The target is the divalent-cation tolerance protein CutA from Euryarchaeota.

Target sequence: MEKPTLVYTTFPNFETAKSIVGYLLEKKMIACANLREHEAHYFNDGDVSINTEIGAFLKTTENRWISLKDMINEIHPLETPAILKINIDDSNDEFKNWILNIIK

Starting nanobody, numbered sequentially: EVQLVESGGGVVQPGGSLRLSCAASGFTFSDYAMSWVRQAPGKGPEWVSSIAKKGILGYYADSVKGRFTISRDNSKNTLYLQMNSLRPEDTALYYCAREIGSHGGSYDKSSQGTLVTVSS

Structure prediction before any mutation:
């Protein structure tokens, strides 16, 4: 039984985020994505840097995870992008079925 | 030593075209996404375009989308920017940069820049 999963990644700006999400949707690697602006706080050469970034929650399936991760890694504008799988324990059946039908 | 050397700048009339090139050496070019950045007189740096390491996708600032095309030839270690339908507000110093790290805007090496002037 195929299960939905969530993938999180970040982009430097909305233009890049929208382009990559559009590509992933076209390739049927994801059913949808949620994009949100946020501040990233992180160490950079011993100091804390603060940048505005775009967070992306990508809705897909367990069976797509490896291929999606590899595809994002090929097209991502960053050298070391975060590409995180977040397991979904359970979901409403109608949304799960919608995901499976979109990317089948 | 990592080096990025750009060329192709100059003076054009509004509506004209230019093609910028950026030759890379001293690193495995195909392992890095690359960007074009511009700086107009008296302004801060403005991201223009980026391209994925294998050249599959290019990304553009809204101000240049539809007019500029980024491309790369990994066999020649060269990055390109085709600029069509140029406008006076495109006047700037253009330079190429290598993207690094896990967060945006982290360029560890950039070229010195080539001047593009769009005027009558």
């Amino acid at each position: 039984m195929e299960k939905p999963t969530l993938v999180y990644t970040t982009f430097p700006n909305f233009e890049t985020a929208k382009s990559i999400v559009g590509y992933l949707l076209e390739k049927k690697m994801i059913a949808c994505a949620n994009l949100r602006e946020h501040e990233a706080h992180y160490f950079n050469d011993g100091d804390v840097s603060i940048n505005t970034e775009i967070g992306a929650f990508l809705k897909t399936t367990e069976n797509r995870w490896i291929s999606l991760k590899d595809m994002i890694n090929e097209i991502h504008p960053l050298e070391t992008p975060a590409i995180l799988k977040i397991n979904i324990d359970d979901s409403n059946d109608e949304f799960k079925n919608w995901i499976l039908n979109i990317i089948k | 030593e990592v080096q990025l050397v750009e060329s192709g700048g100059g003076v054009v009339q509004p509506g004209g075209s230019l093609r910028l090139s950026c030759a890379a050496s001293g690193f495995t070019f195909s392992d890095y996404a690359m960007s074009w950045v511009r700086q107009a007189p008296g302004k801060g740096p403005e991201w223009v375009s980026s391209i994925a390491k294998k050249g599959i996708l290019g990304y553009y600032a809204d101000s240049v989308k539809g007019r500029f095309t980024i491309s790369r030839d990994n066999s020649k270690n060269t990055l390109y920017l085709q600029m069509n339908s140029l406008r006076p507000e495109d006047t700037a110093l253009y330079y190429c940069a290598r993207e690094i790290g896990s967060h945006g805007g982290s360029y560890d090496k950039s070229s010195q820049g080539t001047l593009v002037t769009v005027s009558s």

Every structure and effect described here is predicted; nothing has been measured.

## Variant 1

Problem: With the starting nanobody as the template, what does S102P in CDR3 do?

Solution: Predicted affinity decreases. Ser102 rests against target Thr80, whereas proline only grazes that residue and its surroundings. Its rigid ring may distort the loop.

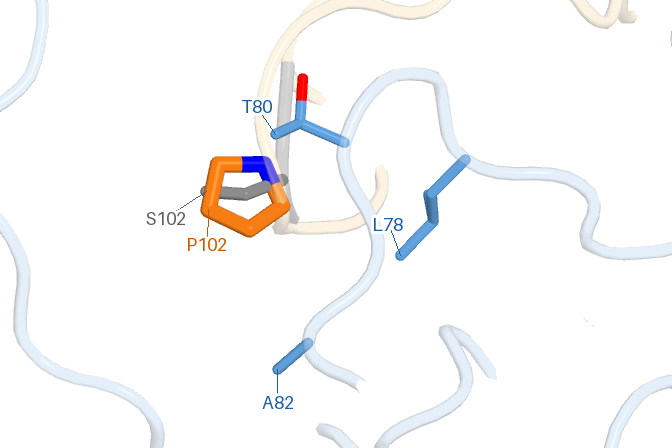
S102P, with the old side chain gray, the new one orange, and target Leu78, Thr80 and Ala82 blue. In every panel, a dashed line is a polar contact in that particular model; the text counts only contacts that most of the models share.

## Variant 2

Problem: What follows from adding a methyl group to CDR3 with G101A?

Solution: It decreases predicted affinity. Gly101 forms backbone-to-backbone hydrogen bonds with target loop residues Glu79 and Thr80, and alanine loses them. So close an approach probably leaves little room for a side chain.

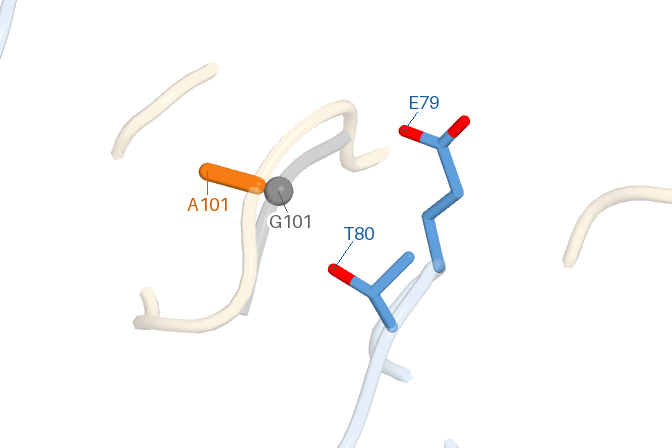
G101A beside target Glu79 and Thr80.

## Variant 3

Problem: How does A33L/I56H/I100L, one mutation per CDR, fare?

Solution: Predicted affinity decreases. Leu33 still meets target Pro77, and position 100 remains peripheral. The more polar His56 loses isoleucine's hydrophobic packing against target Ile75, a plausible cause, though not an isolated one.

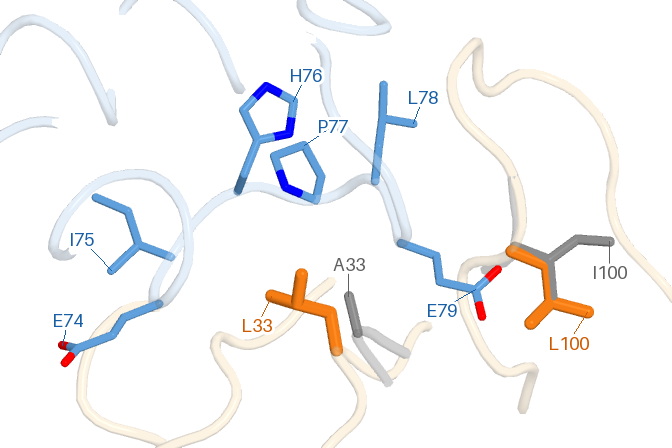
A33L and I100L near target Pro77 and Glu79.

## Variant 4

Problem: What happens with A52D/Y59A/G101N, spanning CDR2 and CDR3?

Solution: The result is a decrease in predicted affinity. Tyr59 lies against target helix residues Thr16, Ser19 and Ile20 and hydrogen-bonds to the backbone of target Ile75; alanine retains only the Thr16 contact. Asn101 loses glycine's backbone bonds, while Asp52 still touches target Ile75. Any of the three could contribute.

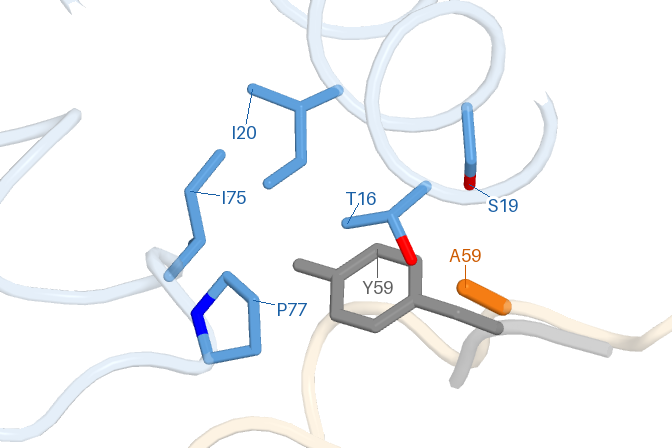
Y59A with target Thr16, Ser19, Ile20 and Ile75.

## Variant 5

Problem: How does the template respond to H103P in CDR3?

Solution: Predicted affinity decreases sharply, and no reliable complex emerges. His103 sits against target Tyr42 and Glu53, hydrogen-bonding to the latter. Proline cannot donate that bond and may also bend the loop.

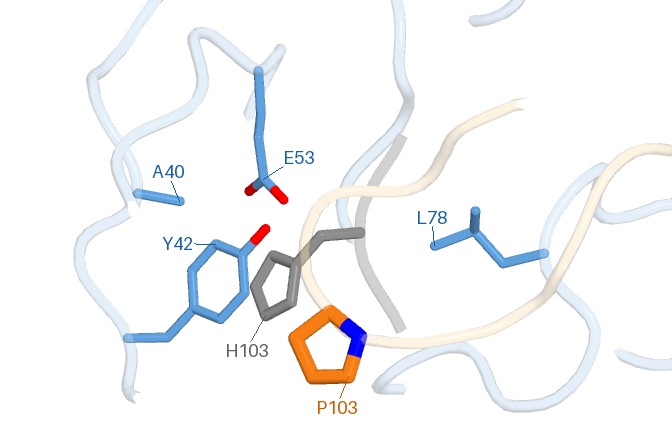
H103P near target Tyr42 and Glu53.

## Variant 6

Problem: What is the effect of L57W/H103M?

Solution: There is a large decrease in predicted affinity, with the binder's placement left uncertain. Tryptophan may crowd Leu57's site against target Tyr23 and Ile75, while methionine lacks His103's ring and hydrogen-bond donor. Their effects cannot be separated.

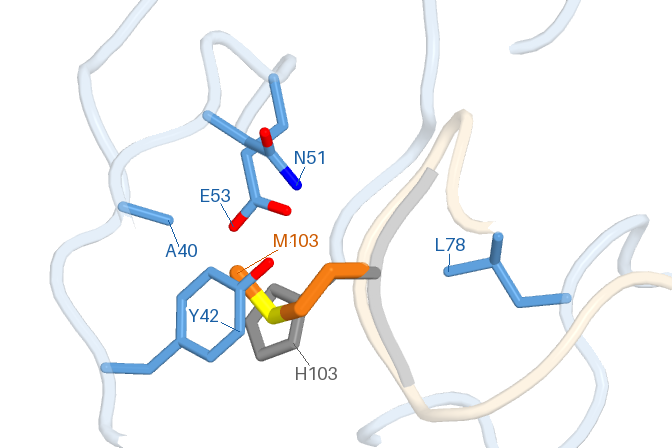
H103M among target Tyr42, Asn51 and Glu53.

## Variant 7

Problem: How does K54Q/I56Y/Y59A, along CDR2, compare with the template?

Solution: Its predicted affinity decreases. Position 54 stays marginal, Tyr56 loses the packing against target Ile75, and Ala59 again reaches only target Thr16. Both variants containing Y59A suggest that the tyrosine matters, although neither isolates it.

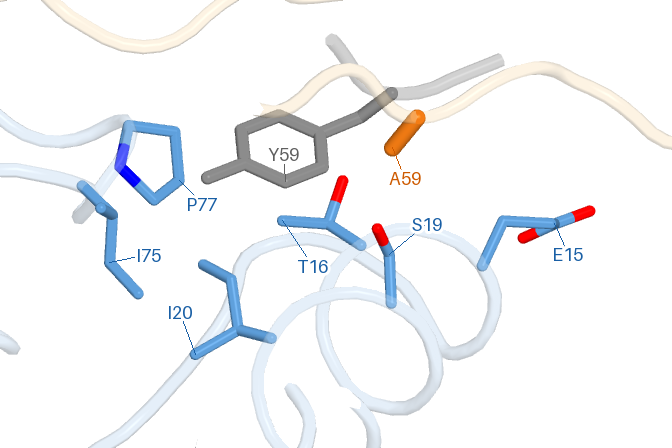
Y59A opposite target Thr16, Ser19 and Ile20.

## Variant 8

Problem: What does a branched side chain, G101V, do in CDR3?

Solution: Predicted affinity decreases greatly, and no binding arrangement is convincing. Valine is bulkier than alanine and restricts the backbone more, which could explain a heavier penalty where glycine pairs with target Glu79 and Thr80.

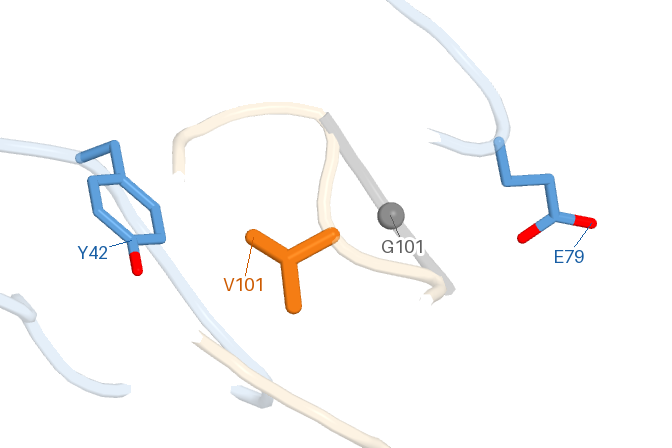
G101V with target Tyr42 and Glu79.

## Variant 9

Problem: What results from I56L/I100K/S102A?

Solution: Predicted affinity increases, and this becomes the template. The contacts do not show why: Leu56 only brushes the target, and Ala102 keeps serine's contact with target Thr80. Lys100 may be attracted to the negatively charged target Glu79, but it forms no salt bridge.

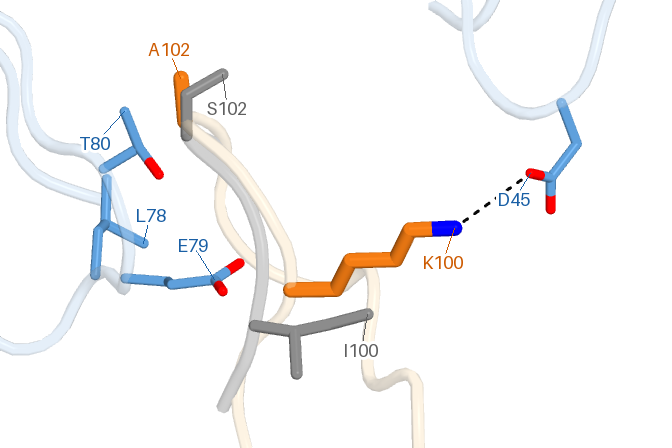
S102A and I100K near target Asp45, Glu79 and Thr80.

## Variant 10

Problem: How does A33V/G101P affect the new template?

Solution: Predicted affinity decreases steeply, leaving no dependable model of the complex. Proline lacks the backbone NH that Gly101 can offer the target loop, so it probably disrupts their pairing. Valine adds bulk where Ala33 meets target Pro77 and may contribute too.

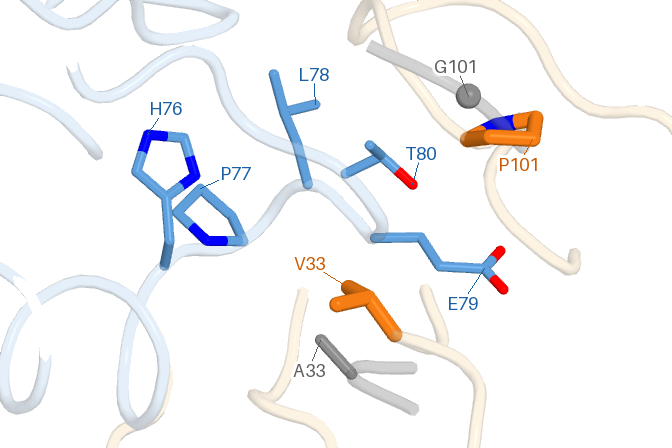
G101P and A33V beside target Pro77, Glu79 and Thr80.

## Variant 11

Problem: What happens when G104S replaces another CDR3 glycine?

Solution: Predicted affinity is essentially unchanged, so the template keeps Gly104. Serine preserves the backbone hydrogen bond to target Asn51 and adds contact with target Pro12. This site apparently has room for a small side chain.

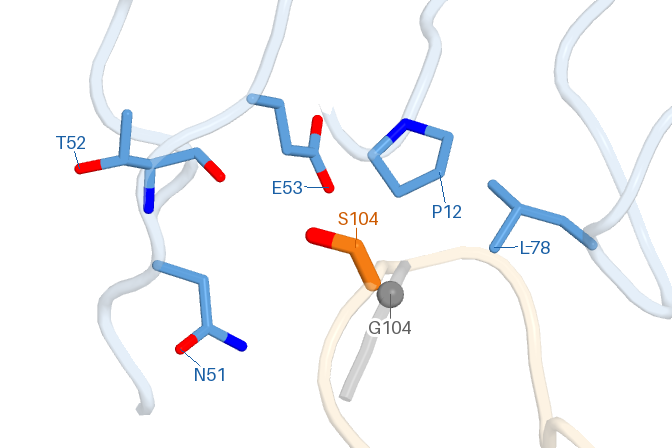
G104S with target Pro12 and Asn51.

## Variant 12

Problem: What comes of the polar mutations A52S/S106N?

Solution: They increase predicted affinity, and both enter the template. Ser106 hardly reached target Tyr42, but the longer asparagine hydrogen-bonds to target strand residues Tyr42 and Asn44. Ser52 retains alanine's contact with target Ile75. The new bonds are the likelier explanation, though neither mutation is tested alone.

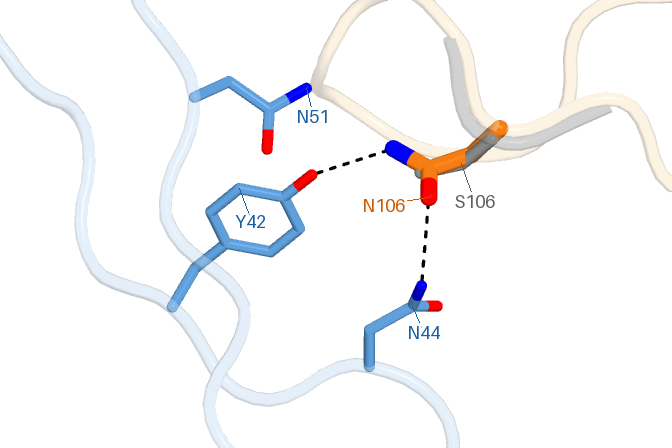
S106N beside target Tyr42, Asn44 and Asn51.

## Variant 13

Problem: How does Y32F/L56H/Y59R fare?

Solution: Predicted affinity decreases markedly, and the binder cannot be placed reliably. In the template, Tyr32 contacts target Glu79 and Leu56 is peripheral. Flexible, charged arginine may be a poor substitute for Tyr59's ring against the target helix, but the other mutations could contribute.

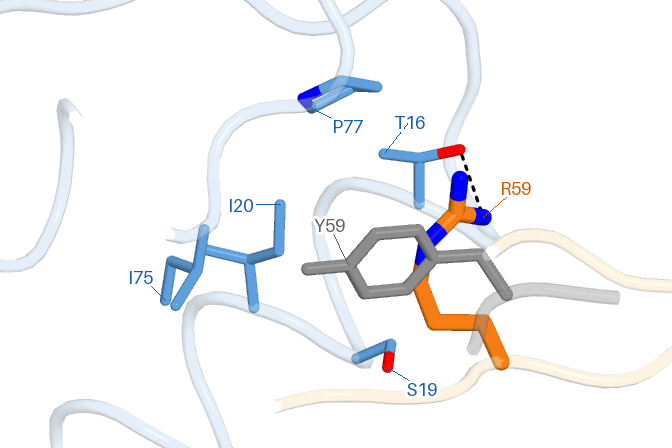
Y59R near target Thr16, Ser19, Ile20 and Ile75.

## Variant 14

Problem: What does D108L, removing a charge late in CDR3, do?

Solution: Predicted affinity increases, making this the template. Neither residue at 108 contacts the target steadily, yet binder Arg98 gains a salt bridge to target Glu79, and binder Glu99 now rests against target Leu78. Removing the aspartate may free Arg98 from an internal attraction or reshape the loop.

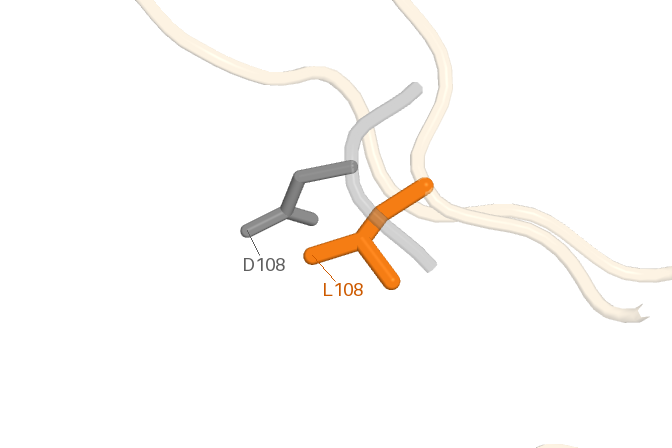
D108L, with no target residue close enough to draw.

## Variant 15

Problem: What follows from R98L/G104T, at the base and middle of CDR3?

Solution: Predicted affinity decreases. Leu98 gives up the salt bridge to target Glu79, and binder Asn106 loses its bond to target Tyr42. These losses seem to outweigh the gains, which include Thr104's backbone bonds to target Tyr42 and Asn51.

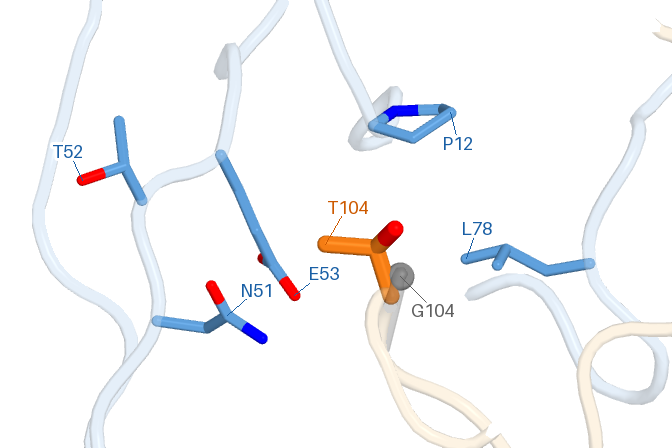
G104T with target Pro12, Asn51 and Glu53.

## Variant 16

Problem: How does A33V/Y59R/N106F compare with the template?

Solution: It shows a large decrease in predicted affinity. Arg59 loses tyrosine's contact with target Ile20 and its bond to target Ile75, while Phe106 cannot reproduce asparagine's hydrogen bonds. Val33 touches more of the target, apparently without compensating.

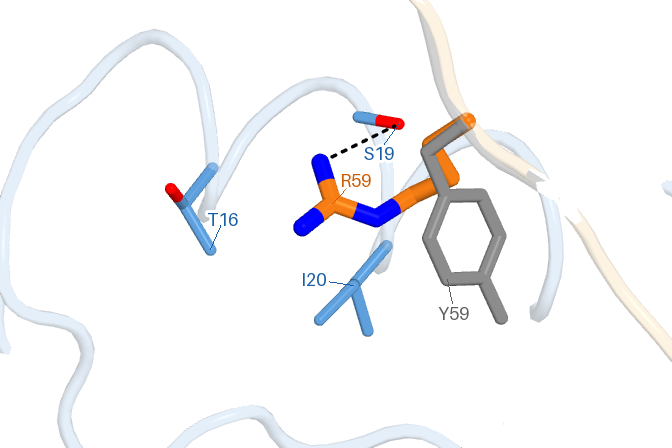
Y59R near target Thr16, Ser19 and Ile20, with the old binder overlaid on the new pose.

## Variant 17

Problem: What do the hydrophobic replacements S50W/L57M/N106M do?

Solution: Predicted affinity decreases strongly. Trp50, at the start of CDR2, makes broad contact, including with target Thr16, which binder Tyr59 no longer lies against. Met57 keeps leucine's partners, but Met106 loses the bonds to target Tyr42 and Asn44. Crowding and lost polar pairing may both matter.

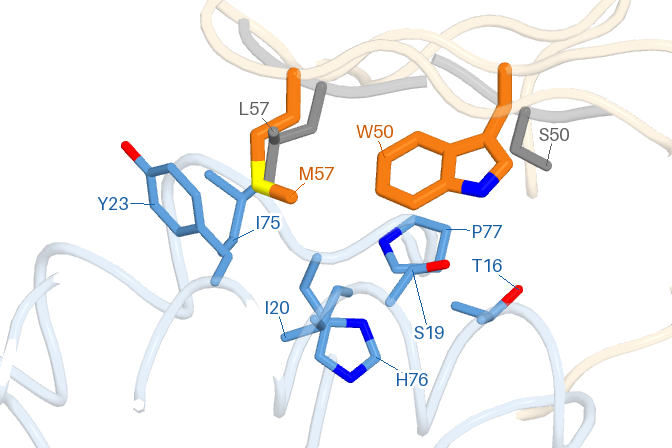
S50W and L57M among target Thr16, Ile20, Tyr23 and Ile75.

## Variant 18

Problem: What happens when Y32F removes a hydroxyl from CDR1?

Solution: Predicted affinity holds about level, and the template retains Tyr32. Either ring lies against target Glu79, so the hydroxyl seems dispensable. This suggests that the decrease in variant 13 arises mainly from its other mutations.

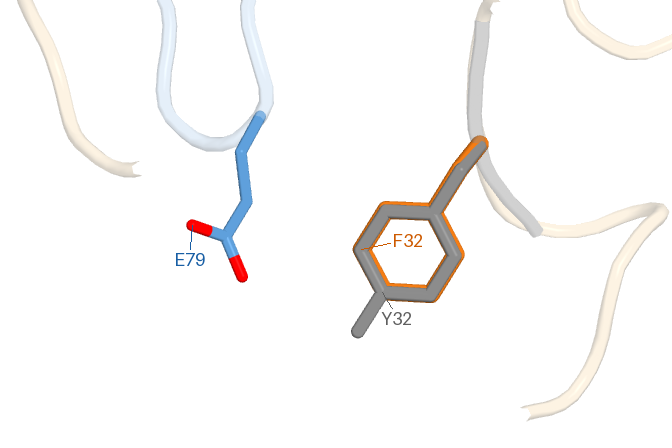
Y32F beside target Glu79.

## The final design

The best design is variant 14, carrying A52S/I56L/I100K/S102A/S106N/D108L. Its predicted affinity increases greatly over the start, and its interface is modelled with confidence.

Final sequence: EVQLVESGGGVVQPGGSLRLSCAASGFTFSDYAMSWVRQAPGKGPEWVSSISKKGLLGYYADSVKGRFTISRDNSKNTLYLQMNSLRPEDTALYYCAREKGAHGGNYLKSSQGTLVTVSS

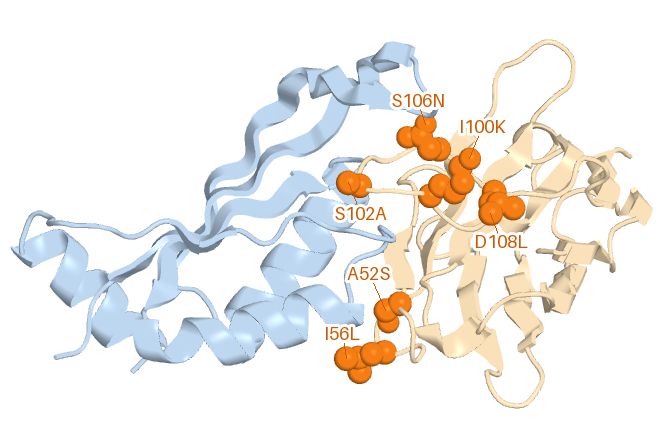
The final complex, with the target pale blue, the binder pale orange and the mutated side chains as orange spheres.

In the binder's CDR3, the predictions favor Gly101 for backbone pairing with target Glu79 and Thr80, a small residue at 102, and His103 against target Tyr42 and Glu53. They also favor an amide at 106 for bonding to target Tyr42 and Asn44, and a positive Arg98 facing target Glu79, helped indirectly by leucine at 108.

Elsewhere, they favor Tyr59 for both its ring and its hydrogen bond, hydrophobic Leu57 against target Tyr23 and Ile75, and an aromatic ring at 32. They argue against side chains at 101 and proline at 102 or 103. On the weaker evidence of combined mutations, they also discourage replacing Tyr59, enlarging positions 33 or 50, and making 106 hydrophobic.